# Minibinder design review: Ribonuclease Z

A tyrosine on a helix of Ribonuclease Z from Bacteroidota was the most distinctive residue of this site, offering a ring for packing and a hydroxyl for hydrogen bonding. The binder was an 81-residue miniprotein. All structures and outcomes described here were computed from predicted interfaces, and none was measured.

Target sequence: MQITILGNASGGPFHGRHYSAQLLQLESQVYMIDCGEGTQMQIFKHRAKADACRQLFISHLHGDHIFGLLGMLTNWGHKKRTELLQLFSPPGLKEFVETSLRVCGVNLSYTLEFHEVDPTVAAIVFEDSKLTVSTIPLQHRCPSTGWLFREKIRPRNIRPEKIETYQIPYTSISAIKEGHDLVLANGTIIPNAELTLDPPPPKSYAYCSDTAFSEAVIEAVRGVDLLYHEATFTTEHSKEAEISKHSTAAQAAKVASQAAVGRLIMGHISGRYSSTDLHLAEARILFAKTDIAEEGHTFIV

Starting binder sequence: SRPIIYYEEEGGRSNIEITADDEYVPIHIRLVELALMEEYGMSESEVQVEREPAPGGRTILRWNVPRAPDLRDKIDDIVRF

Predicted complex (target, then binder):
Amino acid sequence: MQITILGNASGGPFHGRHYSAQLLQLESQVYMIDCGEGTQMQIFKHRAKADACRQLFISHLHGDHIFGLLGMLTNWGHKKRTELLQLFSPPGLKEFVETSLRVCGVNLSYTLEFHEVDPTVAAIVFEDSKLTVSTIPLQHRCPSTGWLFREKIRPRNIRPEKIETYQIPYTSISAIKEGHDLVLANGTIIPNAELTLDPPPPKSYAYCSDTAFSEAVIEAVRGVDLLYHEATFTTEHSKEAEISKHSTAAQAAKVASQAAVGRLIMGHISGRYSSTDLHLAEARILFAKTDIAEEGHTFIV
Amino acid sequence: SRPIIYYEEEGGRSNIEITADDEYVPIHIRLVELALMEEYGMSESEVQVEREPAPGGRTILRWNVPRAPDLRDKIDDIVRF
């Protein structure tokens, strides 16, 4: 599971920062999280591969999280995309997208499927063969949700050398990965434990953009391997954070510490800050495993 | 290291790219080609792999094959050992 940061700005494109967007990659699957203005340019600049994306998750309908979406959708149409795209968001995204495409005379080569979620309720809203995606209720000025990605339990890993040692037929591989023993042509039984290794434990990623400090977020993200949390302000501007329904870097680190997360990455940085050194310094006092969600960086969960 | 997998469909074909550690390259090639031929009925000429060196003792493996149902999930399942 890998997270690529395409943009980490709040409210404006100052200091070379770009609006909120991320890619989550799990094996061949690609998921997008938010799509701020310039997201397509950031995909190109960082040579990210997003064309395999089949699900896109929008935290809320503020322009800094959605205004790149029409450009992305239109460009996939120009590439003659045929695969269904599922869009998950708070209510209103369907009206925004369909009205904009109609007014601009755009006909897509593929189908859009809108999944408008209740941002006030923590629930599983998407599941495939590899992961689940849940909503995380946030404390913001408009209906807003975070996104919790949980990997499913992986099959057992076949020891590559054992495939040659026992000349394992292709037709037997799936059953061995599910925990079955190998039966040889002579009737000899090879125990599964000799053929396989335990899979790595399932990984989890939580995306919490645009929120005031929330104890409900602490419970929702408890024990996740990687937490992304907004840190729009430093503690010096804590009153502005409270009024605007945003968080300080210290508050983001308090969430990470009290939830006992594996690692924190902070983004959604206010345009008032040319440097994130103060964000990082105050956060690391409370939670040592804290980094800035730097643009173009890929984090391994 | 876990392999990196890219899968894209274009014009009735599938582009499969696997970046893997050099020590596992022969097994990845064998399993992908066997699956494509035995499960999807592809010919030996259709399952020809292209190889490109990558940093850190890794290789990029590429296939361009006819599109097939569930092929993406099959490639993921094959290379997850």

That tyrosine, target Y170, lay with P160 and I173 against the binder's first helix. The binder's second helix reached target S28 and K177, and its first strand ran past target Q25, K49, D51 and E83. Each variant was made from the incumbent, the best design up to that point, and compared with it.

## L34E

L34E greatly improved predicted binding. The leucine, on the first helix, had made no consistent contact with the target, whereas the glutamate lay against target Y170. Glutamate can rest its methylene groups on a ring while leaving its charge in water, which may have suited this spot.

Elsewhere, binder R2 gained a salt bridge to target E27 and binder E9 a hydrogen bond to target T82, while binder I5 lost its backbone hydrogen bond to target Q25. L34E was carried forward.

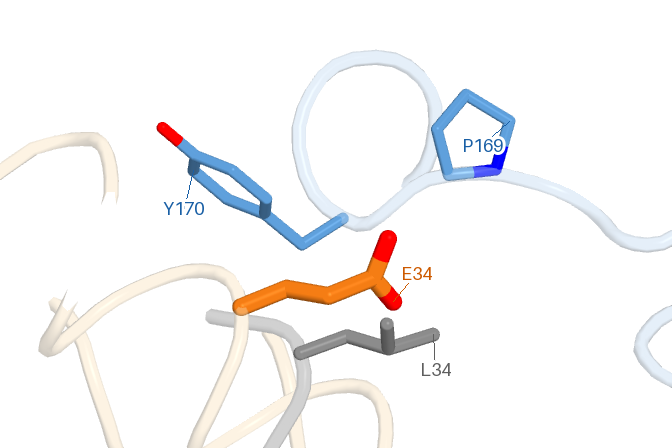
L34E beside target P169 and Y170, with the old side chain in gray, the new one in orange and target residues in blue. Only one of the repeated predictions is pictured each time, with dashes for its possible hydrogen bonds; the text goes by what most predictions agree on, which may be fewer bonds.

## Y7I/A35L

Predicted affinity increased with Y7I/A35L. On the first strand, binder Y7 had only grazed target A52 and E83, and isoleucine still brushed A52. On the first helix, leucine took over alanine's contact with target Y170, plausibly covering more of the ring. Binder E34 also gained a hydrogen bond to the backbone of that tyrosine, and binder I5 recovered its bond to target Q25. Neither mutation was tested alone, and both entered the incumbent.

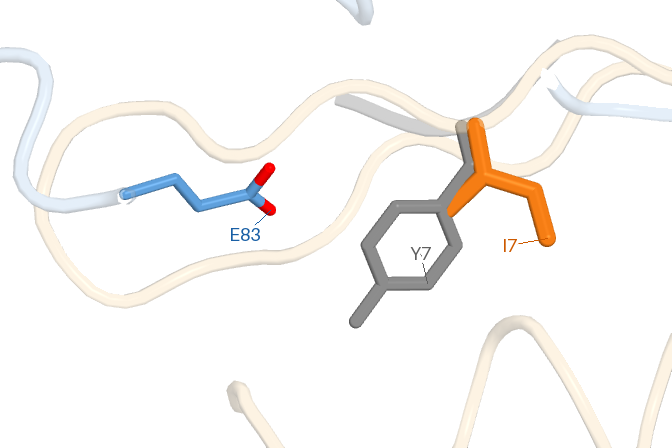
Y7I, shown with target E83.

## P26I/L35V

P26I/L35V left predicted binding essentially unchanged. Binder position 26, on the first helix, did not engage the target as either proline or isoleucine. Valine at 35 still met target Y170, suggesting that a smaller aliphatic side chain could serve there. The incumbent kept P26 and L35.

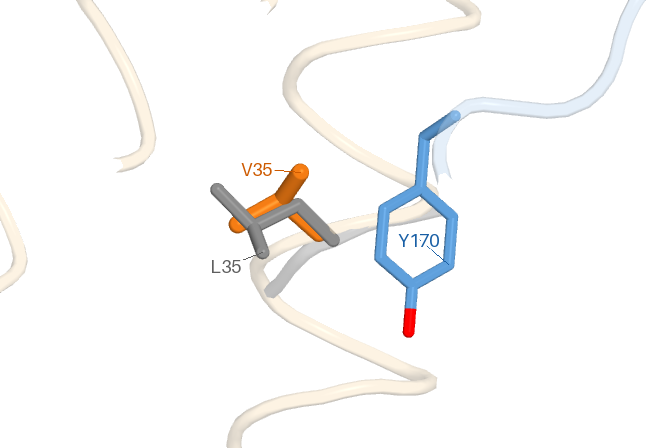
L35V, shown with target Y170.

## E10F

With E10F, predicted binding improved. The glutamate on the first strand had found no stable partner, but phenylalanine settled against target D51, W76, K79 and R81. A tryptophan and the long aliphatic stems of lysine and arginine can provide a nonpolar surface amid charges, which probably explained the gain. Next door, binder G11 formed a backbone-to-backbone hydrogen bond with target K80. This variant became the incumbent.

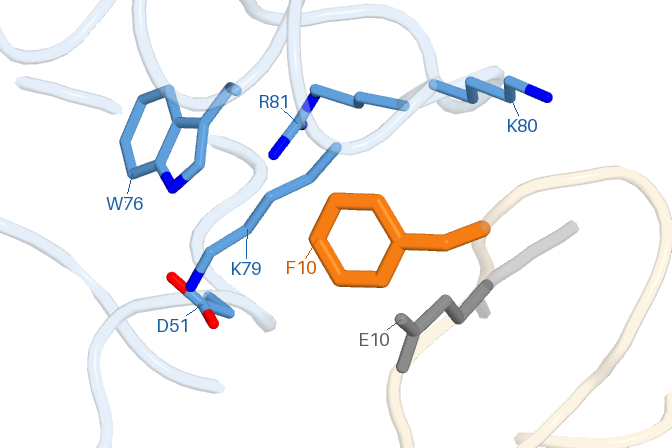
E10F among target D51, W76, K79, K80 and R81.

## Y6V/Y24A/R72K/D76A

Y6V/Y24A/R72K/D76A sharply reduced predicted binding. Binder Y6, on the first strand, had rested on target K49, and binder Y24, on the first helix, on target P160. On the second helix, binder R72 had formed a salt bridge with target E83, and binder D76 had hydrogen-bonded to the side chain and backbone of target S28.

None of the replacements held a lasting contact, and the binder shifted on the target. Losing so many widely spaced supports probably caused the drop, though their shares could not be separated. The incumbent stood.

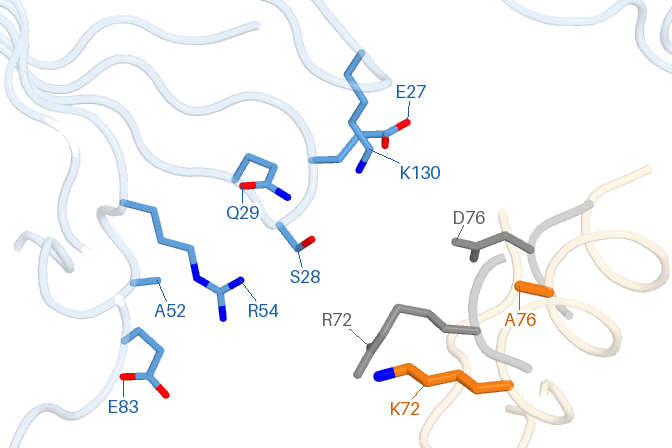
D76A and R72K with target E27, S28, Q29, A52, R54, E83 and K130.

## R2D/Y6D/E9N/E39V

Predicted affinity decreased steeply for R2D/Y6D/E9N/E39V. On charge alone, the changes looked helpful. R2D, in the N-terminal loop, removed a positive charge near target R154. On the first strand, E9N removed a negative charge near target E83, and Y6D made a salt bridge with target K49.

However, binder position 6 lost its ring, and valine at 39, on the first helix, touched target Y170 without the glutamate's hydrogen bond. Binder E8 and F10 also came away from target D51. These losses may have outweighed the better charge pairing, and none of the mutations was kept.

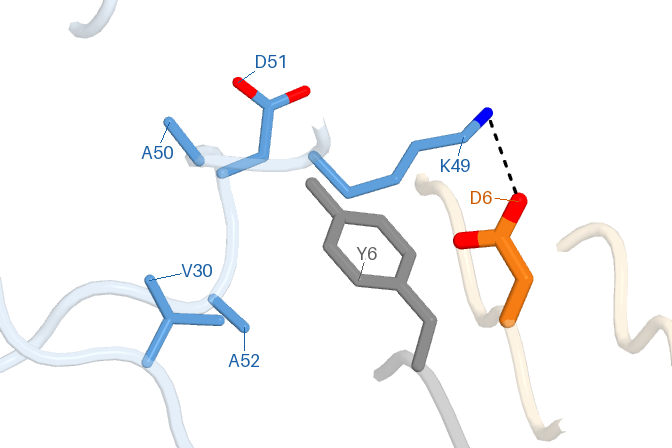
Y6D with target V30, K49, A50, D51 and A52.

## R2K/R30E

R2K/R30E caused a large decrease in predicted affinity. Lysine at binder position 2 stayed near target R154, much as arginine had. Binder R30, on the first helix, had made a salt bridge with target E164 and a hydrogen bond to the backbone of target I168, and glutamate retained neither. A carboxylate would be repelled by E164 and cannot donate a hydrogen bond to a carbonyl, so R30E was the likelier cause, although it was not isolated. The pair was discarded.

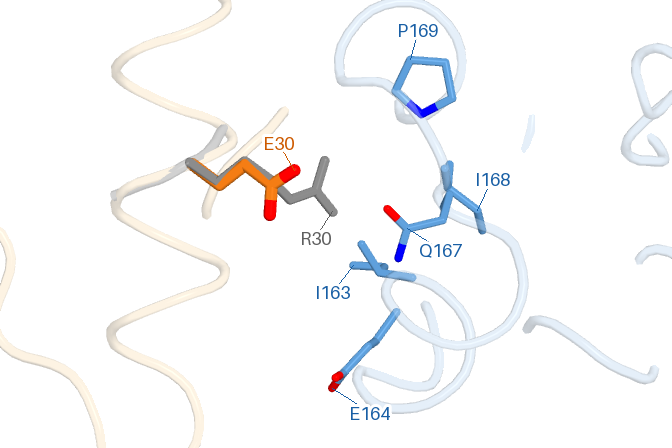
R30E with target I163, E164, Q167, I168 and P169.

## F81V

Predicted binding stayed about level with F81V. The binder's C-terminal phenylalanine had covered target I158, P160 and I163. Valine kept both isoleucines and traded the proline for target I173, while binder L31 moved from I173 to I163. This hydrophobic patch seemed able to accept different nonpolar shapes through small rearrangements. F81 remained in the incumbent.

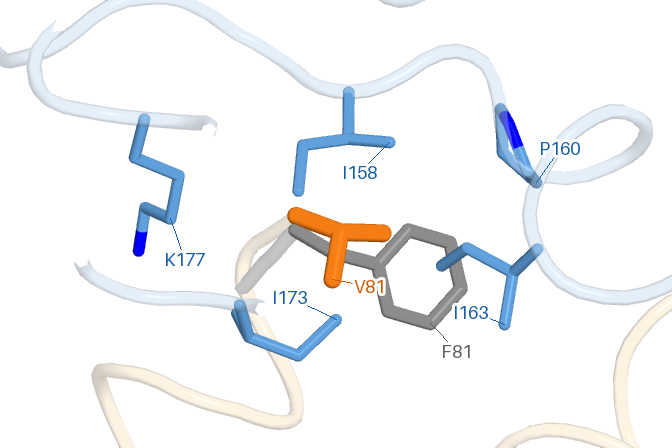
F81V with target I158, P160, I163, I173 and K177.

## D77T

D77T made no appreciable difference to predicted binding. Threonine, on the second helix, preserved the aspartate's contact with target S174 and its backbone hydrogen bond to target K177, but gave up the salt bridge to that lysine. Either the bridge contributed little, or a new one between binder D76 and target K130 compensated. The mutation was not adopted.

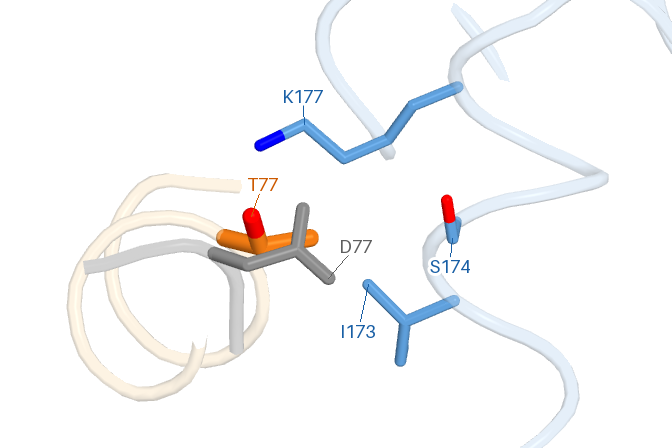
D77T with target I173, S174 and K177.

## G11D

After G11D, predicted binding was effectively unchanged. This loop residue kept its backbone-to-backbone hydrogen bond with target K80, an interaction that needs no particular side chain. The aspartate also leaned on that lysine but formed no salt bridge, and binder I5 lost its bond to target Q25. Glycine was retained.

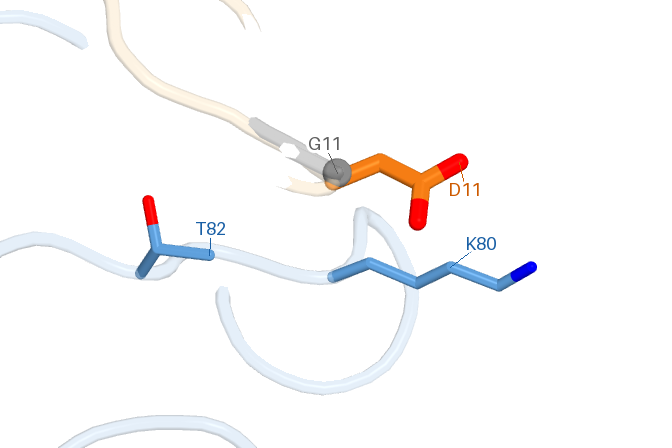
G11D with target K80 and T82.

## I5M/E9D/L31M/E38F

I5M/E9D/L31M/E38F strongly reduced predicted binding, although each position kept its partners. On the first strand, binder M5 still met target Q25 and S28, and binder D9 stayed beside target E83. On the first helix, binder M31 touched target Y170 and I173, and binder F38 also lay against that tyrosine. Binder F81 did lose target I158, but the contacts did not explain so large a drop. The incumbent was left as it was.

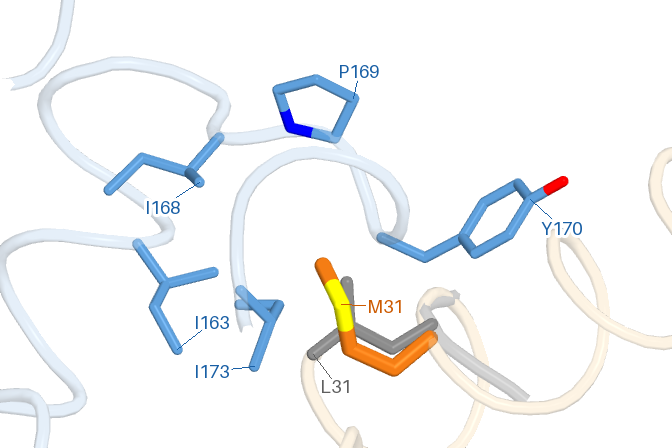
L31M with target I163, I168, P169, Y170 and I173.

## I5V/F10Y/R67K/R80F

I5V/F10Y/R67K/R80F increased predicted affinity. Tyrosine at binder position 10 stayed against target D51 and K79 and added a hydrogen bond to the aspartate, while giving up target W76 and R81. Binder V5 preserved the strand's contacts with target Q25 and S28. In the loops, binder K67 only skimmed target T82, as arginine had, and binder F80 kept both the contact with target E27 and the backbone hydrogen bond to target K177.

Binder R2 also regained its salt bridge with target E27, and binder E39 added a backbone hydrogen bond to target Y170. The new polar contacts may have helped, but no single mutation could be credited. All four were carried forward.

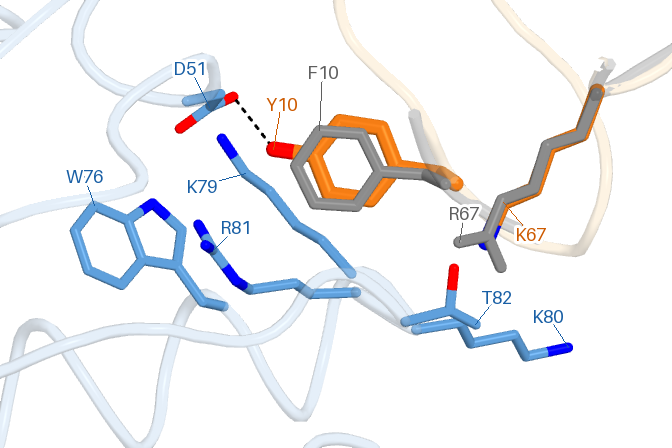
F10Y and R67K with target D51, W76, K79, K80, R81 and T82.

## F81Y

Predicted affinity held roughly steady with F81Y. The terminal ring still lay across target I158, P160 and I163, and the residue gained a backbone-to-backbone hydrogen bond with I158. The hydroxyl itself found no partner. As with valine earlier, the result suggested a position tolerant of varied side chains with nonpolar surface. The incumbent kept phenylalanine.

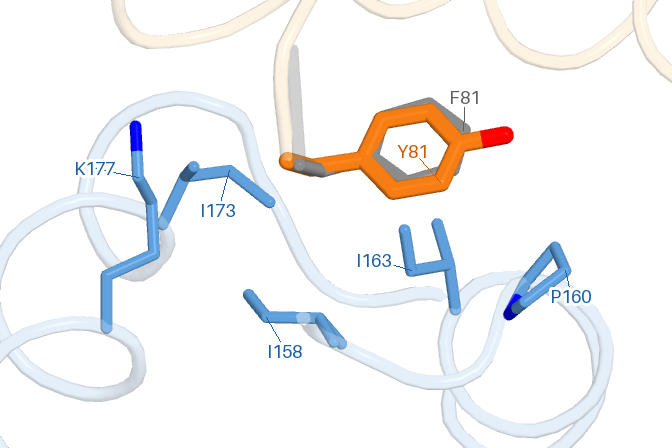
F81Y with target I158, P160, I163, I173 and K177.

## V5N/Y6D

Predicted binding was greatly reduced by V5N/Y6D. Binder N5 still touched target S28 but lost the backbone hydrogen bond to target Q25. Binder Y6 had hydrogen-bonded to that glutamine and lain against both it and target K49, whereas aspartate engaged only the lysine, adding a salt bridge. Farther off, binder D77 and F81 lost contacts too.

Both mutated positions had thus let go of target Q25, which plausibly loosened the strand. Once again, a salt bridge at position 6 did not rescue a variant lacking the ring, and neither mutation was kept.

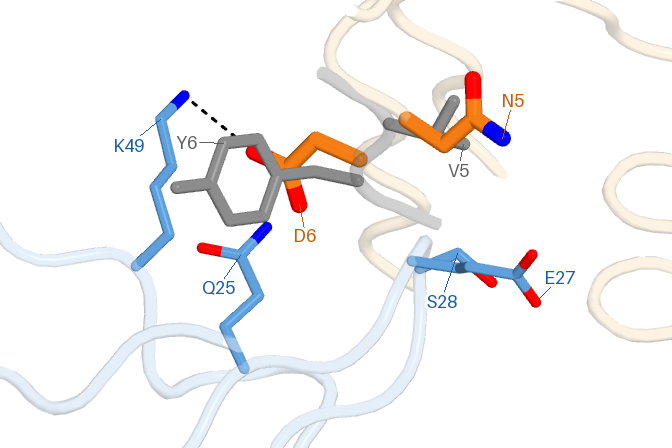
Y6D and V5N with target Q25, E27, S28 and K49.

## Y6F/E8S

Y6F/E8S left predicted affinity about where it was. Binder F6 lacked the hydrogen bond to target Q25 but lay against target Q25, V30 and K49, suggesting that the ring mattered more than the hydroxyl. Serine at binder position 8 removed a negative charge near target D51, along with most of the contact there. Binder E9 gained backbone hydrogen bonds to target T82 and E83, while binder Y10 lost its bond to target D51, so gains and losses may have cancelled. The incumbent did not change.

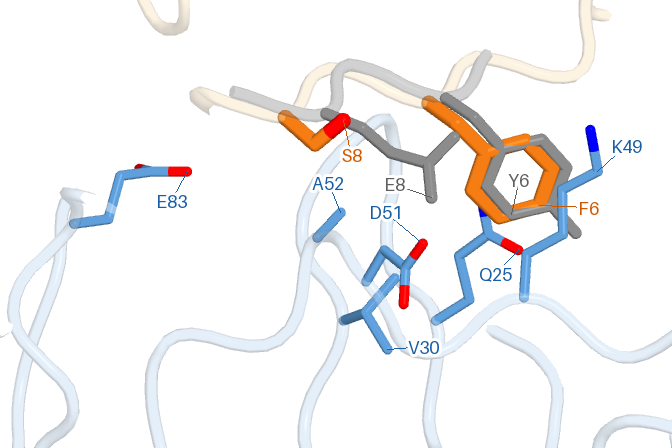
Y6F and E8S with target Q25, V30, K49, D51, A52 and E83.

## E9Q/E17R

With E9Q/E17R, predicted binding was about the same. Binder Q9 remained against target E83 without the charge repulsion and made a backbone hydrogen bond to target T82. On the second strand, E17R replaced a salt bridge to target K49 with a contact between like charges. Binder Y10 also switched its hydrogen bond from the side chain of target D51 to its backbone. The mutations may have offset each other, or both may have mattered little. Neither was adopted.

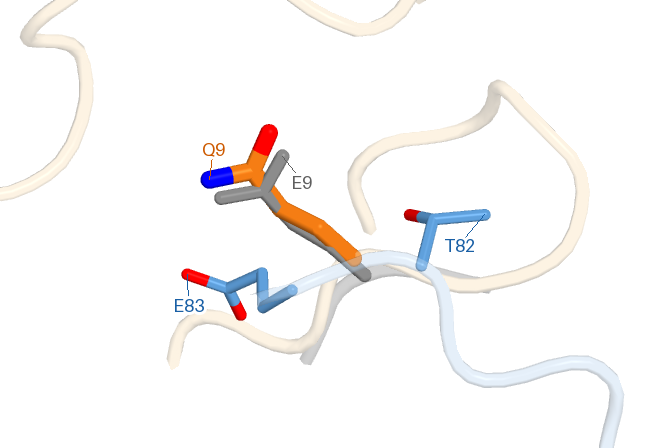
E9Q with target T82 and E83.

## I5V/Y7I/E10Y/L34E/A35L/R67K/R80F

The best design overall was the incumbent established by I5V/F10Y/R67K/R80F, which differed from the start at seven positions. Its predicted binding was greatly improved over the starting design, and its interface was modelled with confidence.

Final binder sequence: SRPIVYIEEYGGRSNIEITADDEYVPIHIRLVEELLMEEYGMSESEVQVEREPAPGGRTILRWNVPKAPDLRDKIDDIVFF

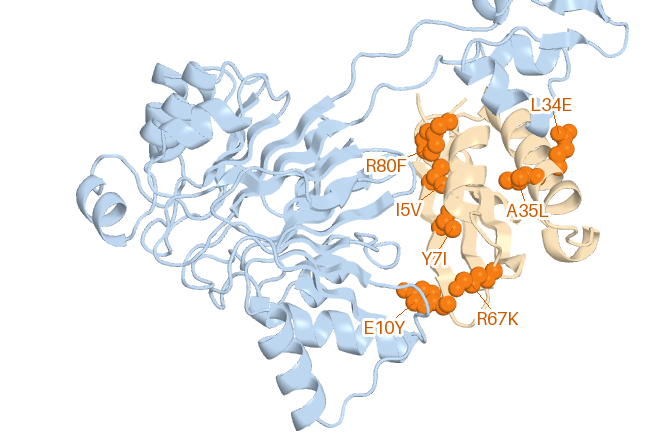
The whole final complex, with the target in pale blue, the binder in pale orange and side chains that differ from the start as orange spheres.

## What the predictions favored

The predictions favored a first helix that surrounded target Y170, with glutamate at binder position 34, aliphatic side chains at 31 and 35, and a hydrogen-bonding glutamate at 39. Of these, only E34 was tested alone. Nearby, they favored arginine at binder position 30, facing target E164.

On the first strand, they favored valine or isoleucine at binder position 5, an aromatic ring at 6 against target Q25 and K49, and another at 10 against target D51 and K79. Binder position 81 accepted phenylalanine, tyrosine or valine, and the substitutions at 11 and 77 made little difference.

The changes to avoid were inferred from combined mutations: removing the ring at binder position 6, even for a salt bridge, reversing the charge at 30, and stripping the contacts of binder Y24, R72 and D76 together. I5M/E9D/L31M/E38F added a caution, since keeping the same target partners did not guarantee the same predicted affinity.